Mutating a minibinder against a putative pre-16S rRNA nuclease

The starting design was a 77-residue minibinder that laid two helices against a mostly helical surface of its target, a bacterial putative pre-16S rRNA nuclease. All structures and binding effects described here are model predictions, not experimental findings.

Target sequence: MQDNKTTNPPDSTDNKDAPKRGRILALDLGTKKVGIAVSDELQIAVRPVGTIKRASWKNFLKEVINYLAEYDAKALVLGLPLNSDGTESEMSTEARKIAGYFKLSLDIPVYLQDERVSTYQARGNLWKKGISGKKLEEIVDSEAAAIILEDFISVRNSQK

Starting binder sequence: SSPEERGYVALVQRAFSVARKLIKNGNYRNALRVLSVLMEAIREAPFKRGRPDYIRETESLQAEAERKLAIQEALAQ

Backbone model:
Amino acid sequence: MQDNKTTNPPDSTDNKDAPKRGRILALDLGTKKVGIAVSDELQIAVRPVGTIKRASWKNFLKEVINYLAEYDAKALVLGLPLNSDGTESEMSTEARKIAGYFKLSLDIPVYLQDERVSTYQARGNLWKKGISGKKLEEIVDSEAAAIILEDFISVRNSQK
Amino acid sequence: SSPEERGYVALVQRAFSVARKLIKNGNYRNALRVLSVLMEAIREAPFKRGRPDYIRETESLQAEAERKLAIQEALAQ
């Protein structure tokens, strides 16, 4: 039996080495908010689990570590919001930088997932006392993170 | 149009995009959750332009997701 070790982190741009078991946590990075989703341990189903406000890097890292621990996640996935022509956007450049910081700070592999659902940010107030608008924004952000994770798993599975 | 109205339109359009992707991926319950909250937001918002069209599209997606969910649940038995 060849159970030497299985812990070498894969390259962030190549998901062939992604763990095939255990929960995966995904982030949909925004400028002010980050959507969060998680898979089950068999990586068959994904679900949104919340959002994080982006404050300092220190606080953001702490909240991500708490989510990773709560779900015993074996990998972290960040959405990579490239331009439609595949060139880098301001947010995709930011995503790569943040992924690098996570790789230095975490003991689990960190991946980037090319995605077309970009982080939405409304300018100013959506409308006056729009409780429903804020509720909608939050559910859309967390569901976008789940879509990123589902696409990551689907791409990995199609790479047989 | 005002910044608030542009923000509203952008959020509605993004919600449709997310709901359509969820339906395409077979996540019909999650799509229905998004669409329910979207309907509340459309009805609460003070902007009347496009409202009947947004309601109609939301109802169309709800009906599609409900039909597909029923089939999915029947096949799972």

On binder helix 1, E4 and Y8 rested on the target loop carrying W127, L11 and A15 met target L136, and R14 formed salt bridges with target D28 and D141. Farther along, V18, K21 and L22 gathered around target I147, and N27, in the following loop, hydrogen-bonded to target E150. Helix 2 ran back over target E143, I139, L136 and S132, and the loop after it returned to target W127. Each mutant was made from the running best, initially this design, and compared with it.

Carrying N27D, the predicted complex appeared less stable than the starting design. The mutation replaced the neutral amide that had bonded to target E150 with a carboxylate of similar size, and the model could no longer place the binder reliably. Repulsion from E150 is a plausible cause, although there were no dependable new contacts to inspect. The starting design remained the running best.

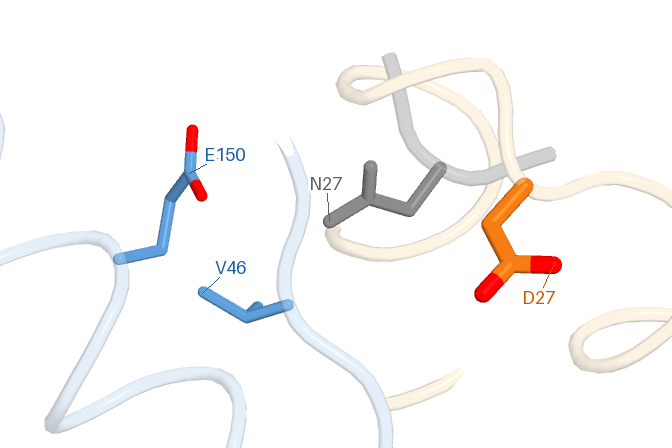
Binder mutation N27D beside target V46 and E150, with the old side chain in gray, the new one in orange and target residues in blue. The close-ups each come from a single predicted structure, whose polar contacts are dashed; some don't hold up in repeat predictions, and the text doesn't count them.

The model said that N27R+R33K strengthened the interface. Binder R27 turned the hydrogen bond with target E150 into a salt bridge. On helix 2, K33 stayed against target I139 but lacked the arginine's salt bridge to target E143, which gained a hydrogen bond from binder N30. Binder L11 also reached target W127. Added positive charge may have suited this acidic region, but neither mutation was tested alone. The pair was carried forward.

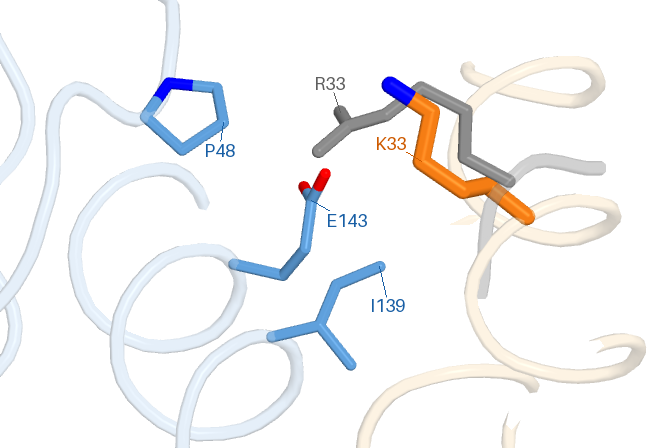
Binder mutation R33K with target P48, I139 and E143.

Given S17Y+K21R+N30R, the binder was predicted to bind better. On helix 1, Y17 exchanged the serine's hydrogen bond to target S118 for contact with the nonpolar target V117. R21 made a salt bridge to target D151, whereas the lysine in the running best had only leaned on target I147. On helix 2, R30 replaced a hydrogen bond to target E143 with a salt bridge and also bonded to the backbone of target V46. Arginine's long reach and branched, charged tip suit such double duty. The gain belonged to the combination, which became the running best.

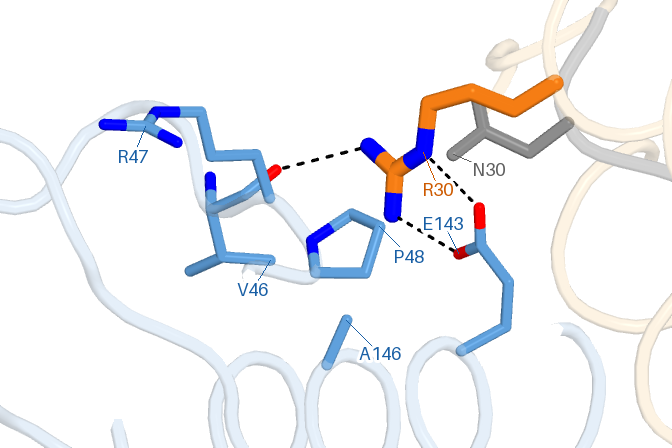
Binder mutation N30R among target V46, R47, P48, E143 and A146.

With Y8I, the modelled complex looked less stable than the running best. Isoleucine on helix 1 still touched target W127, but binder E4 lost its contact with that residue and binder Q13 left target Y120. A flat aromatic ring probably fitted the tryptophan better than a short, branched side chain did. Y8 was kept.

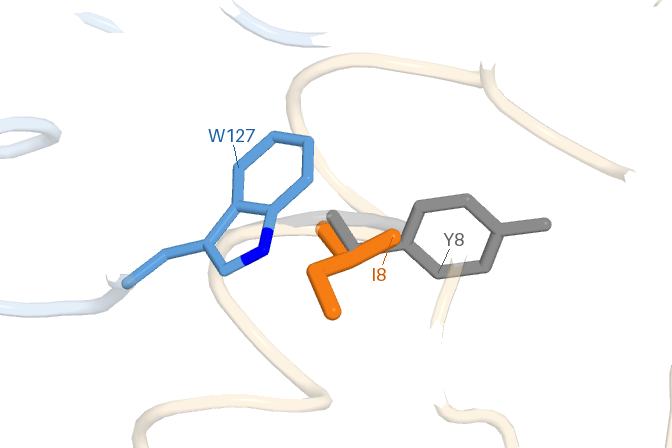
Binder mutation Y8I next to target W127.

According to the model, A10D weakened the interface. The small alanine on helix 1 had sat against target A122, while aspartate only grazed target R123. Binder Q13 again lost target Y120, although V37 gained target I139. The likely cost was putting a charged group, which prefers water, where a methyl group had fitted. The mutation was dropped.

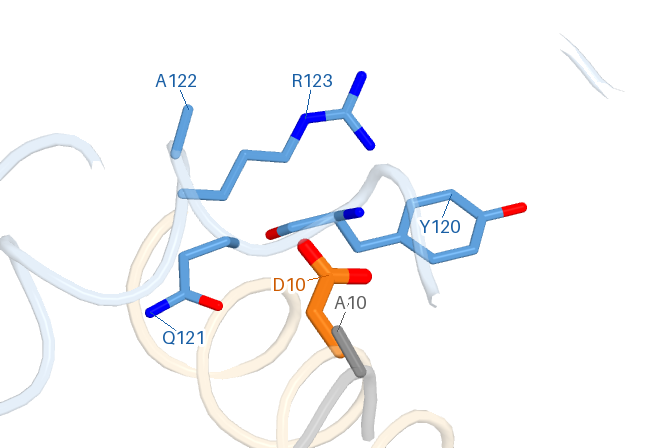
Binder mutation A10D with target Y120, Q121, A122 and R123.

A binder given Y8V+E40T was expected to bind far worse. V8 touched target L126 and W127, but binder E4 lost W127, as it had with isoleucine at position 8. On helix 2, E40 had only skimmed target S132 and K135, and T40 skimmed S132 alone. Losing the aromatic ring would fit the Y8I result, though a cost from E40T could not be excluded. Neither was retained.

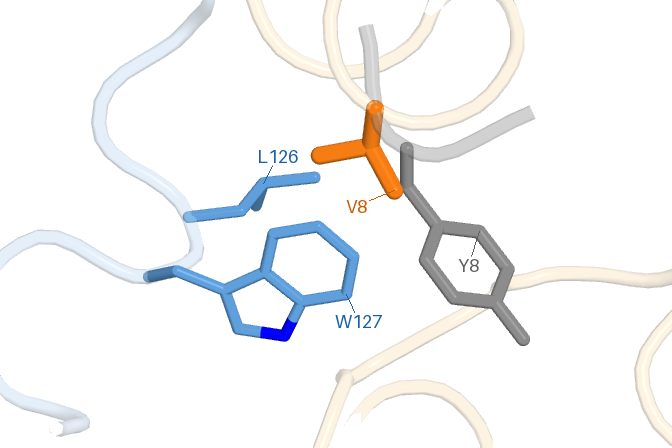
Binder mutation Y8V beside target L126 and W127.

Carrying R14K, the predicted complex appeared far more stable than the running best. Lysine, in the middle of helix 1, preserved the salt bridges to target D28 and D141 and the contact with target V140, and it also settled against target V117 and Y120. Binder Y17 reached Y120 as well. The charge was unchanged, so the gain probably came from shape: a compact amino group may have fitted between the aspartates more easily than arginine's broad tip. This mutant became the running best.

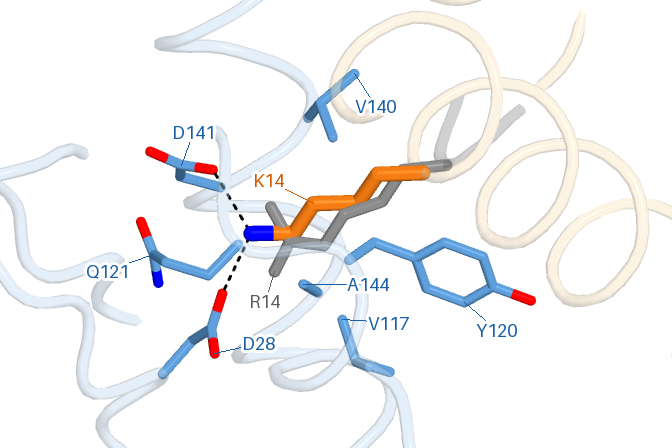
Binder mutation R14K among target D28, V117, Y120, V140 and D141.

The model indicated that E4Y+L22E+L38D greatly weakened the interface, and it found no trustworthy placement for the binder. Previously, binder E4 had lain against target L126 and W127, L22 against target E143, and L38 against target L136. The leucine replacements would set one acid beside another and a second against a hydrophobic side chain. Either could have been costly, but the effects were not separable. The mutant was discarded.

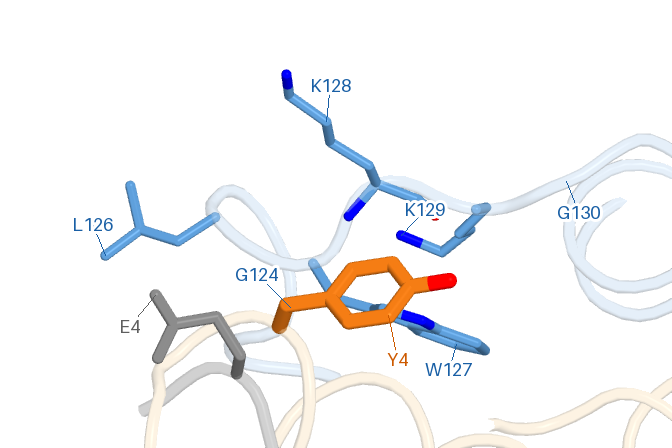
Binder mutation E4Y, laid onto the earlier design's pose, with target G124, L126, W127, K128, K129 and G130.

Given E4Q+L22F, the binder was predicted to bind much worse. Q4 kept the contacts with target L126 and W127, while F22 kept target E143 and added target I147. Binder E40 gained a hydrogen bond to target S132, but R30 no longer nestled against E143. The larger ring may have crowded that region, although the contacts did not clearly explain so large a loss. The running best stood.

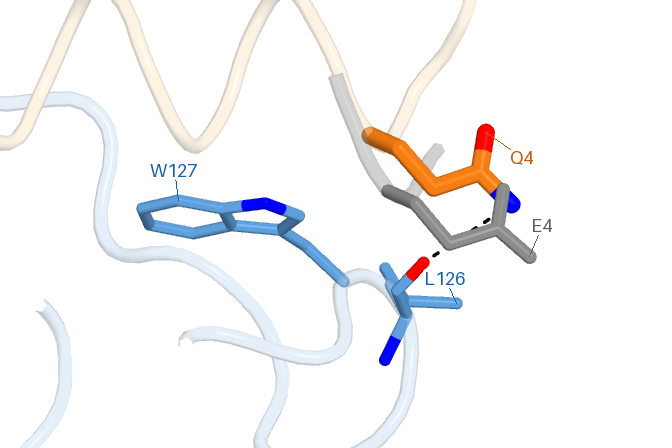
Binder mutation E4Q beside target L126 and W127.

With R21K, the modelled complex appeared about as stable as the running best. The restored lysine held target I147 and D151 as arginine had, and added a salt bridge to target E115, which also accepted a hydrogen bond from binder Y17. Binder N25 lost its hydrogen bond to target E150. Either long, positive side chain seemed to serve here, and R21 stayed.

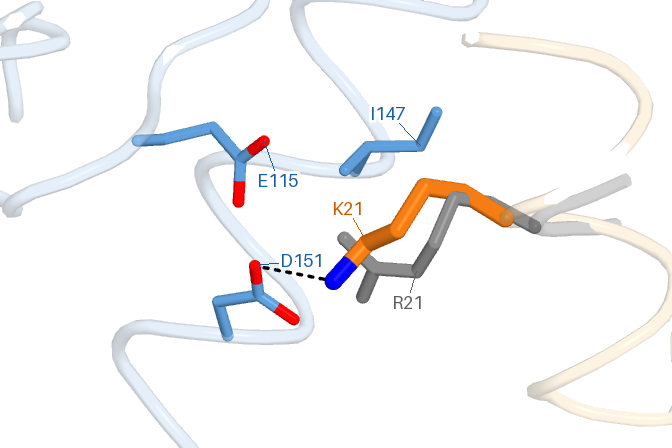
Binder mutation R21K with target E115, I147 and D151.

The model said that K14V severely weakened the interface. Valine still touched target Y120 and V140, but it lost target V117 and could not form the salt bridges to target D28 and D141. Taken with R14K, this suggested that nonpolar contact alone was insufficient and that the site favored a positive charge on a long, slender side chain. K14 was kept.

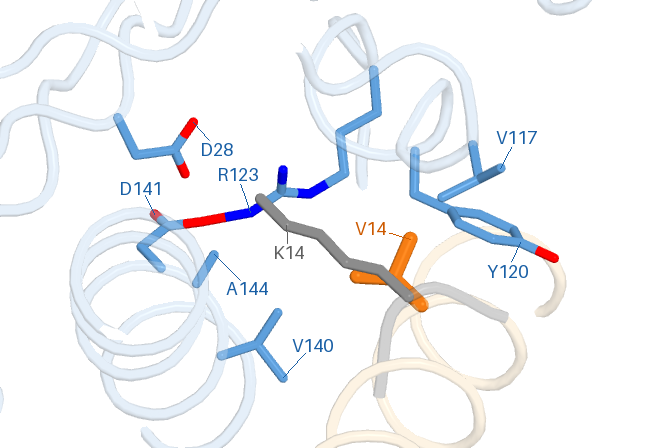
Binder mutation K14V among target D28, V117, Y120, V140 and D141.

A binder given V18Y was expected to bind far worse. Valine on helix 1 had fitted against target E143, A144 and I147, and tyrosine touched these and target V140 too. However, binder K14 lost its salt bridge to target D28, and R30 lost its bond to the backbone of target V46. The bulky ring probably displaced well-placed neighbors, a loss that new contacts elsewhere did not repay. V18 remained.

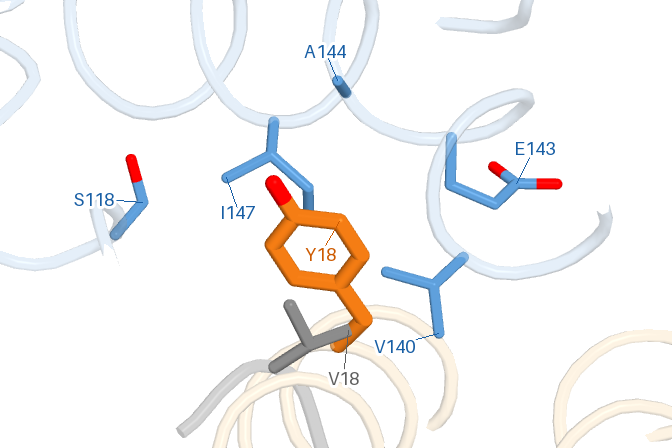
Binder mutation V18Y with target S118, V140, E143, A144 and I147.

Carrying E4N+Y8F+L22Y, the predicted complex appeared far less stable than the running best. N4 only brushed the target loop from N125 to W127, while F8 maintained contact with W127. Y22 hydrogen-bonded to target E143 and reached target I147, but binder R30 lost its salt bridge to E143 and K33 left target I139. As with phenylalanine, a ring at position 22 may have interfered with R30, though neither mutant isolated that change. The set was dropped.

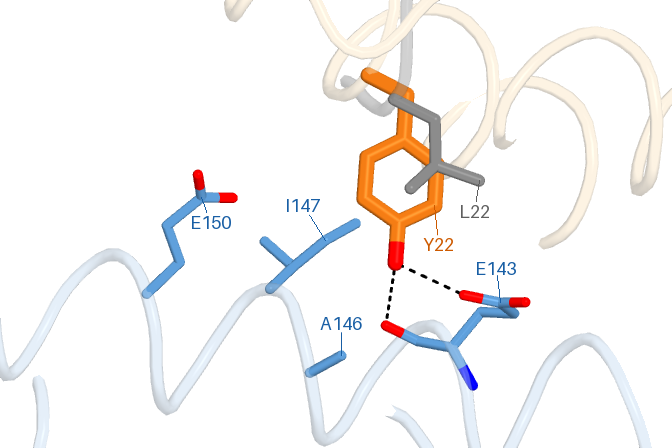
Binder mutation L22Y among target E143, A146, I147 and E150.

In the model, R27K left the interface about as strong as before. The lysine in the binder loop found no lasting partner, so the salt bridge to target E150 disappeared, and binder R30 sat less closely against target E143. The bridge to E150 therefore seemed dispensable, and avoiding a negative charge here may have mattered more than making a particular pair. R27 stayed.

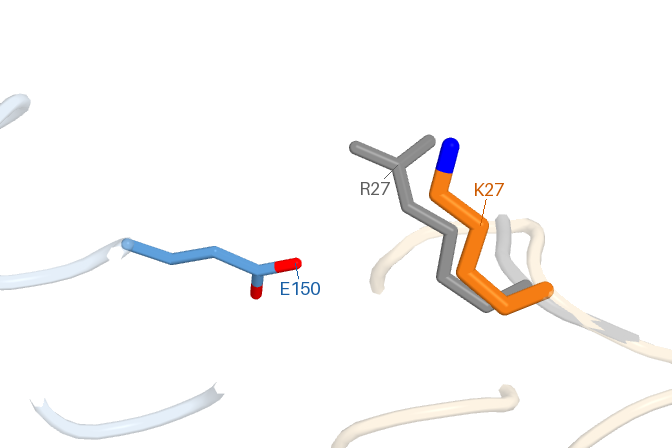
Binder mutation R27K near target E150.

Given E4A, the binder was predicted to bind about the same. Alanine touched target L126 and W127 as glutamate had, while binder Y17 and R21 picked up polar contacts with target E115. The carboxylate at position 4 apparently contributed little. That cast more suspicion on the mutations accompanying E4Y, E4Q and E4N, without clearing those replacements. The running best was unchanged.

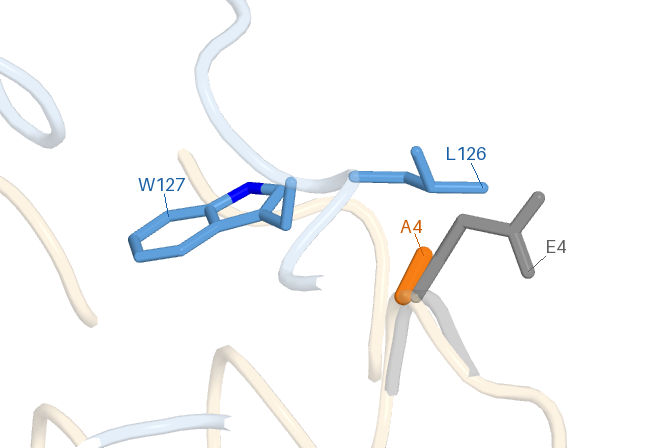
Binder mutation E4A beside target L126 and W127.

With G7D+Y17E+A41R, the computed complex appeared far less stable than the running best, and its arrangement was uncertain. Binder G7 had lain just within reach of target A122 and G124, Y17 had covered target V117 and Y120, and A41 had tucked against target S132 and L136. The mutations put larger, charged groups at two small positions and exchanged an aromatic surface for an acid. Any of them could have disturbed the fit, and none was kept.

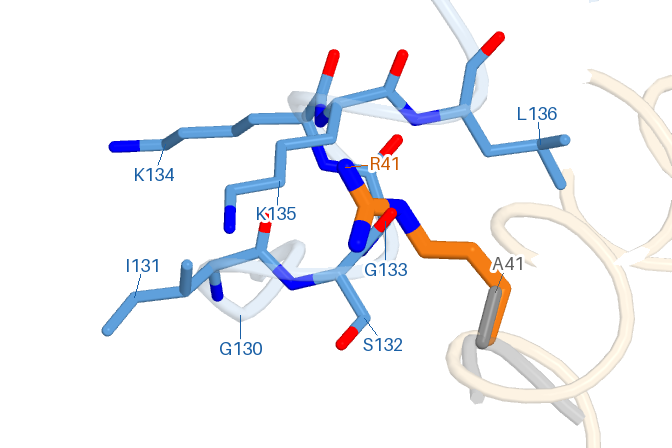
Binder mutation A41R, laid onto the earlier design's pose, with target residues G130 through L136.

The model said that V37N+P46H left the strength of the interface essentially intact. On helix 2, N37 kept the valine's contacts with target K135 and L136 and gained target I139, which binder V34 lost. In the binder loop, P46 had only glanced off target W127, and H46 made no consistent contact. Both positions seemed to tolerate these polar replacements, at least together, but the pair was not carried forward.

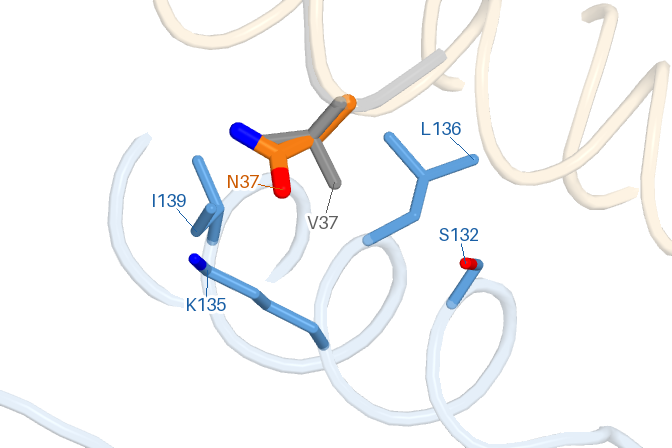
Binder mutation V37N with target S132, K135, L136 and I139.

A binder given R30Y was expected to bind far worse. Tyrosine hardly met target E143, losing both the salt bridge to it and the hydrogen bond to the backbone of target V46. Binder R27 switched from target E150 to E143, apparently without making up the difference. A rigid, neutral ring probably could not replace arginine's charge and reach, and R30 was retained.

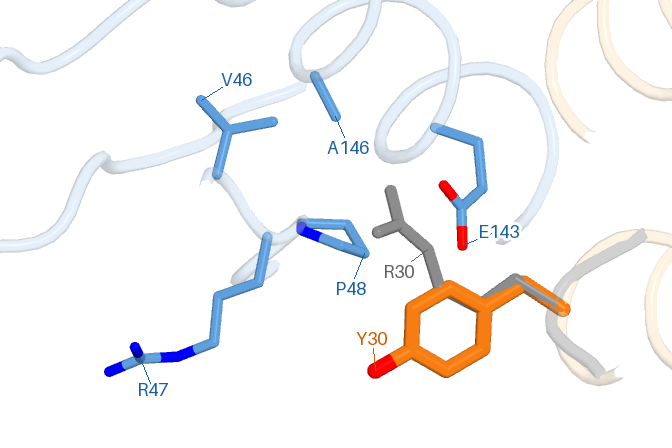
Binder mutation R30Y among target V46, R47, P48, E143 and A146.

The best design overall carried R14K+S17Y+K21R+N27R+N30R+R33K. It was predicted to bind far better than the starting design, and its interface was modelled with confidence.

Final binder sequence: SSPEERGYVALVQKAFYVARRLIKNGRYRRALKVLSVLMEAIREAPFKRGRPDYIRETESLQAEAERKLAIQEALAQ

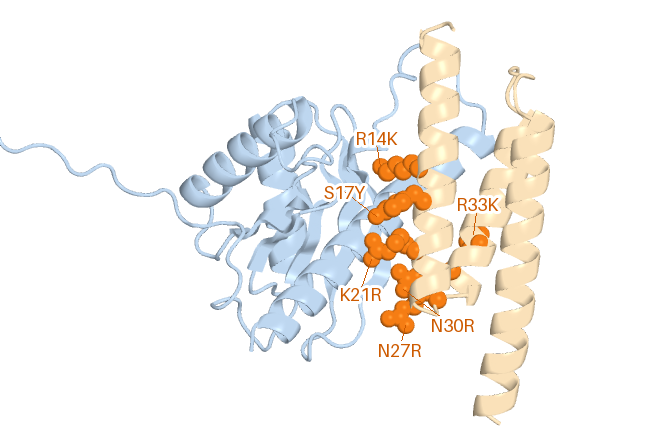
The whole final complex, with the target in pale blue, the binder in pale orange and the side chains that differ from the start as orange spheres.

Against this target, the predictions favored well-fitted positive charges facing its acidic residues. The clearest cases were lysine at binder position 14, bridging target D28 and D141, and arginine at position 30, joining target E143 to the backbone of target V46. Positions 21 and 27 accepted either lysine or arginine. Around these charges, the predictions preferred tyrosine to a branched side chain at position 8, against target W127, and compact valine to tyrosine at position 18. Binder Y17, L22, L38 and A41 supplied nonpolar contact, although they were only varied in combinations. Positions 4, 37 and 46 showed some tolerance.

The predictions disfavored aspartate at binder positions 10 and 27, the neutral replacements tried at 14 and 30, and, less certainly, aromatic rings at 22 or new charges facing target L136. They did not reliably reward a larger side chain for touching more of the target, especially when binder K14 or R30 lost contacts in the process.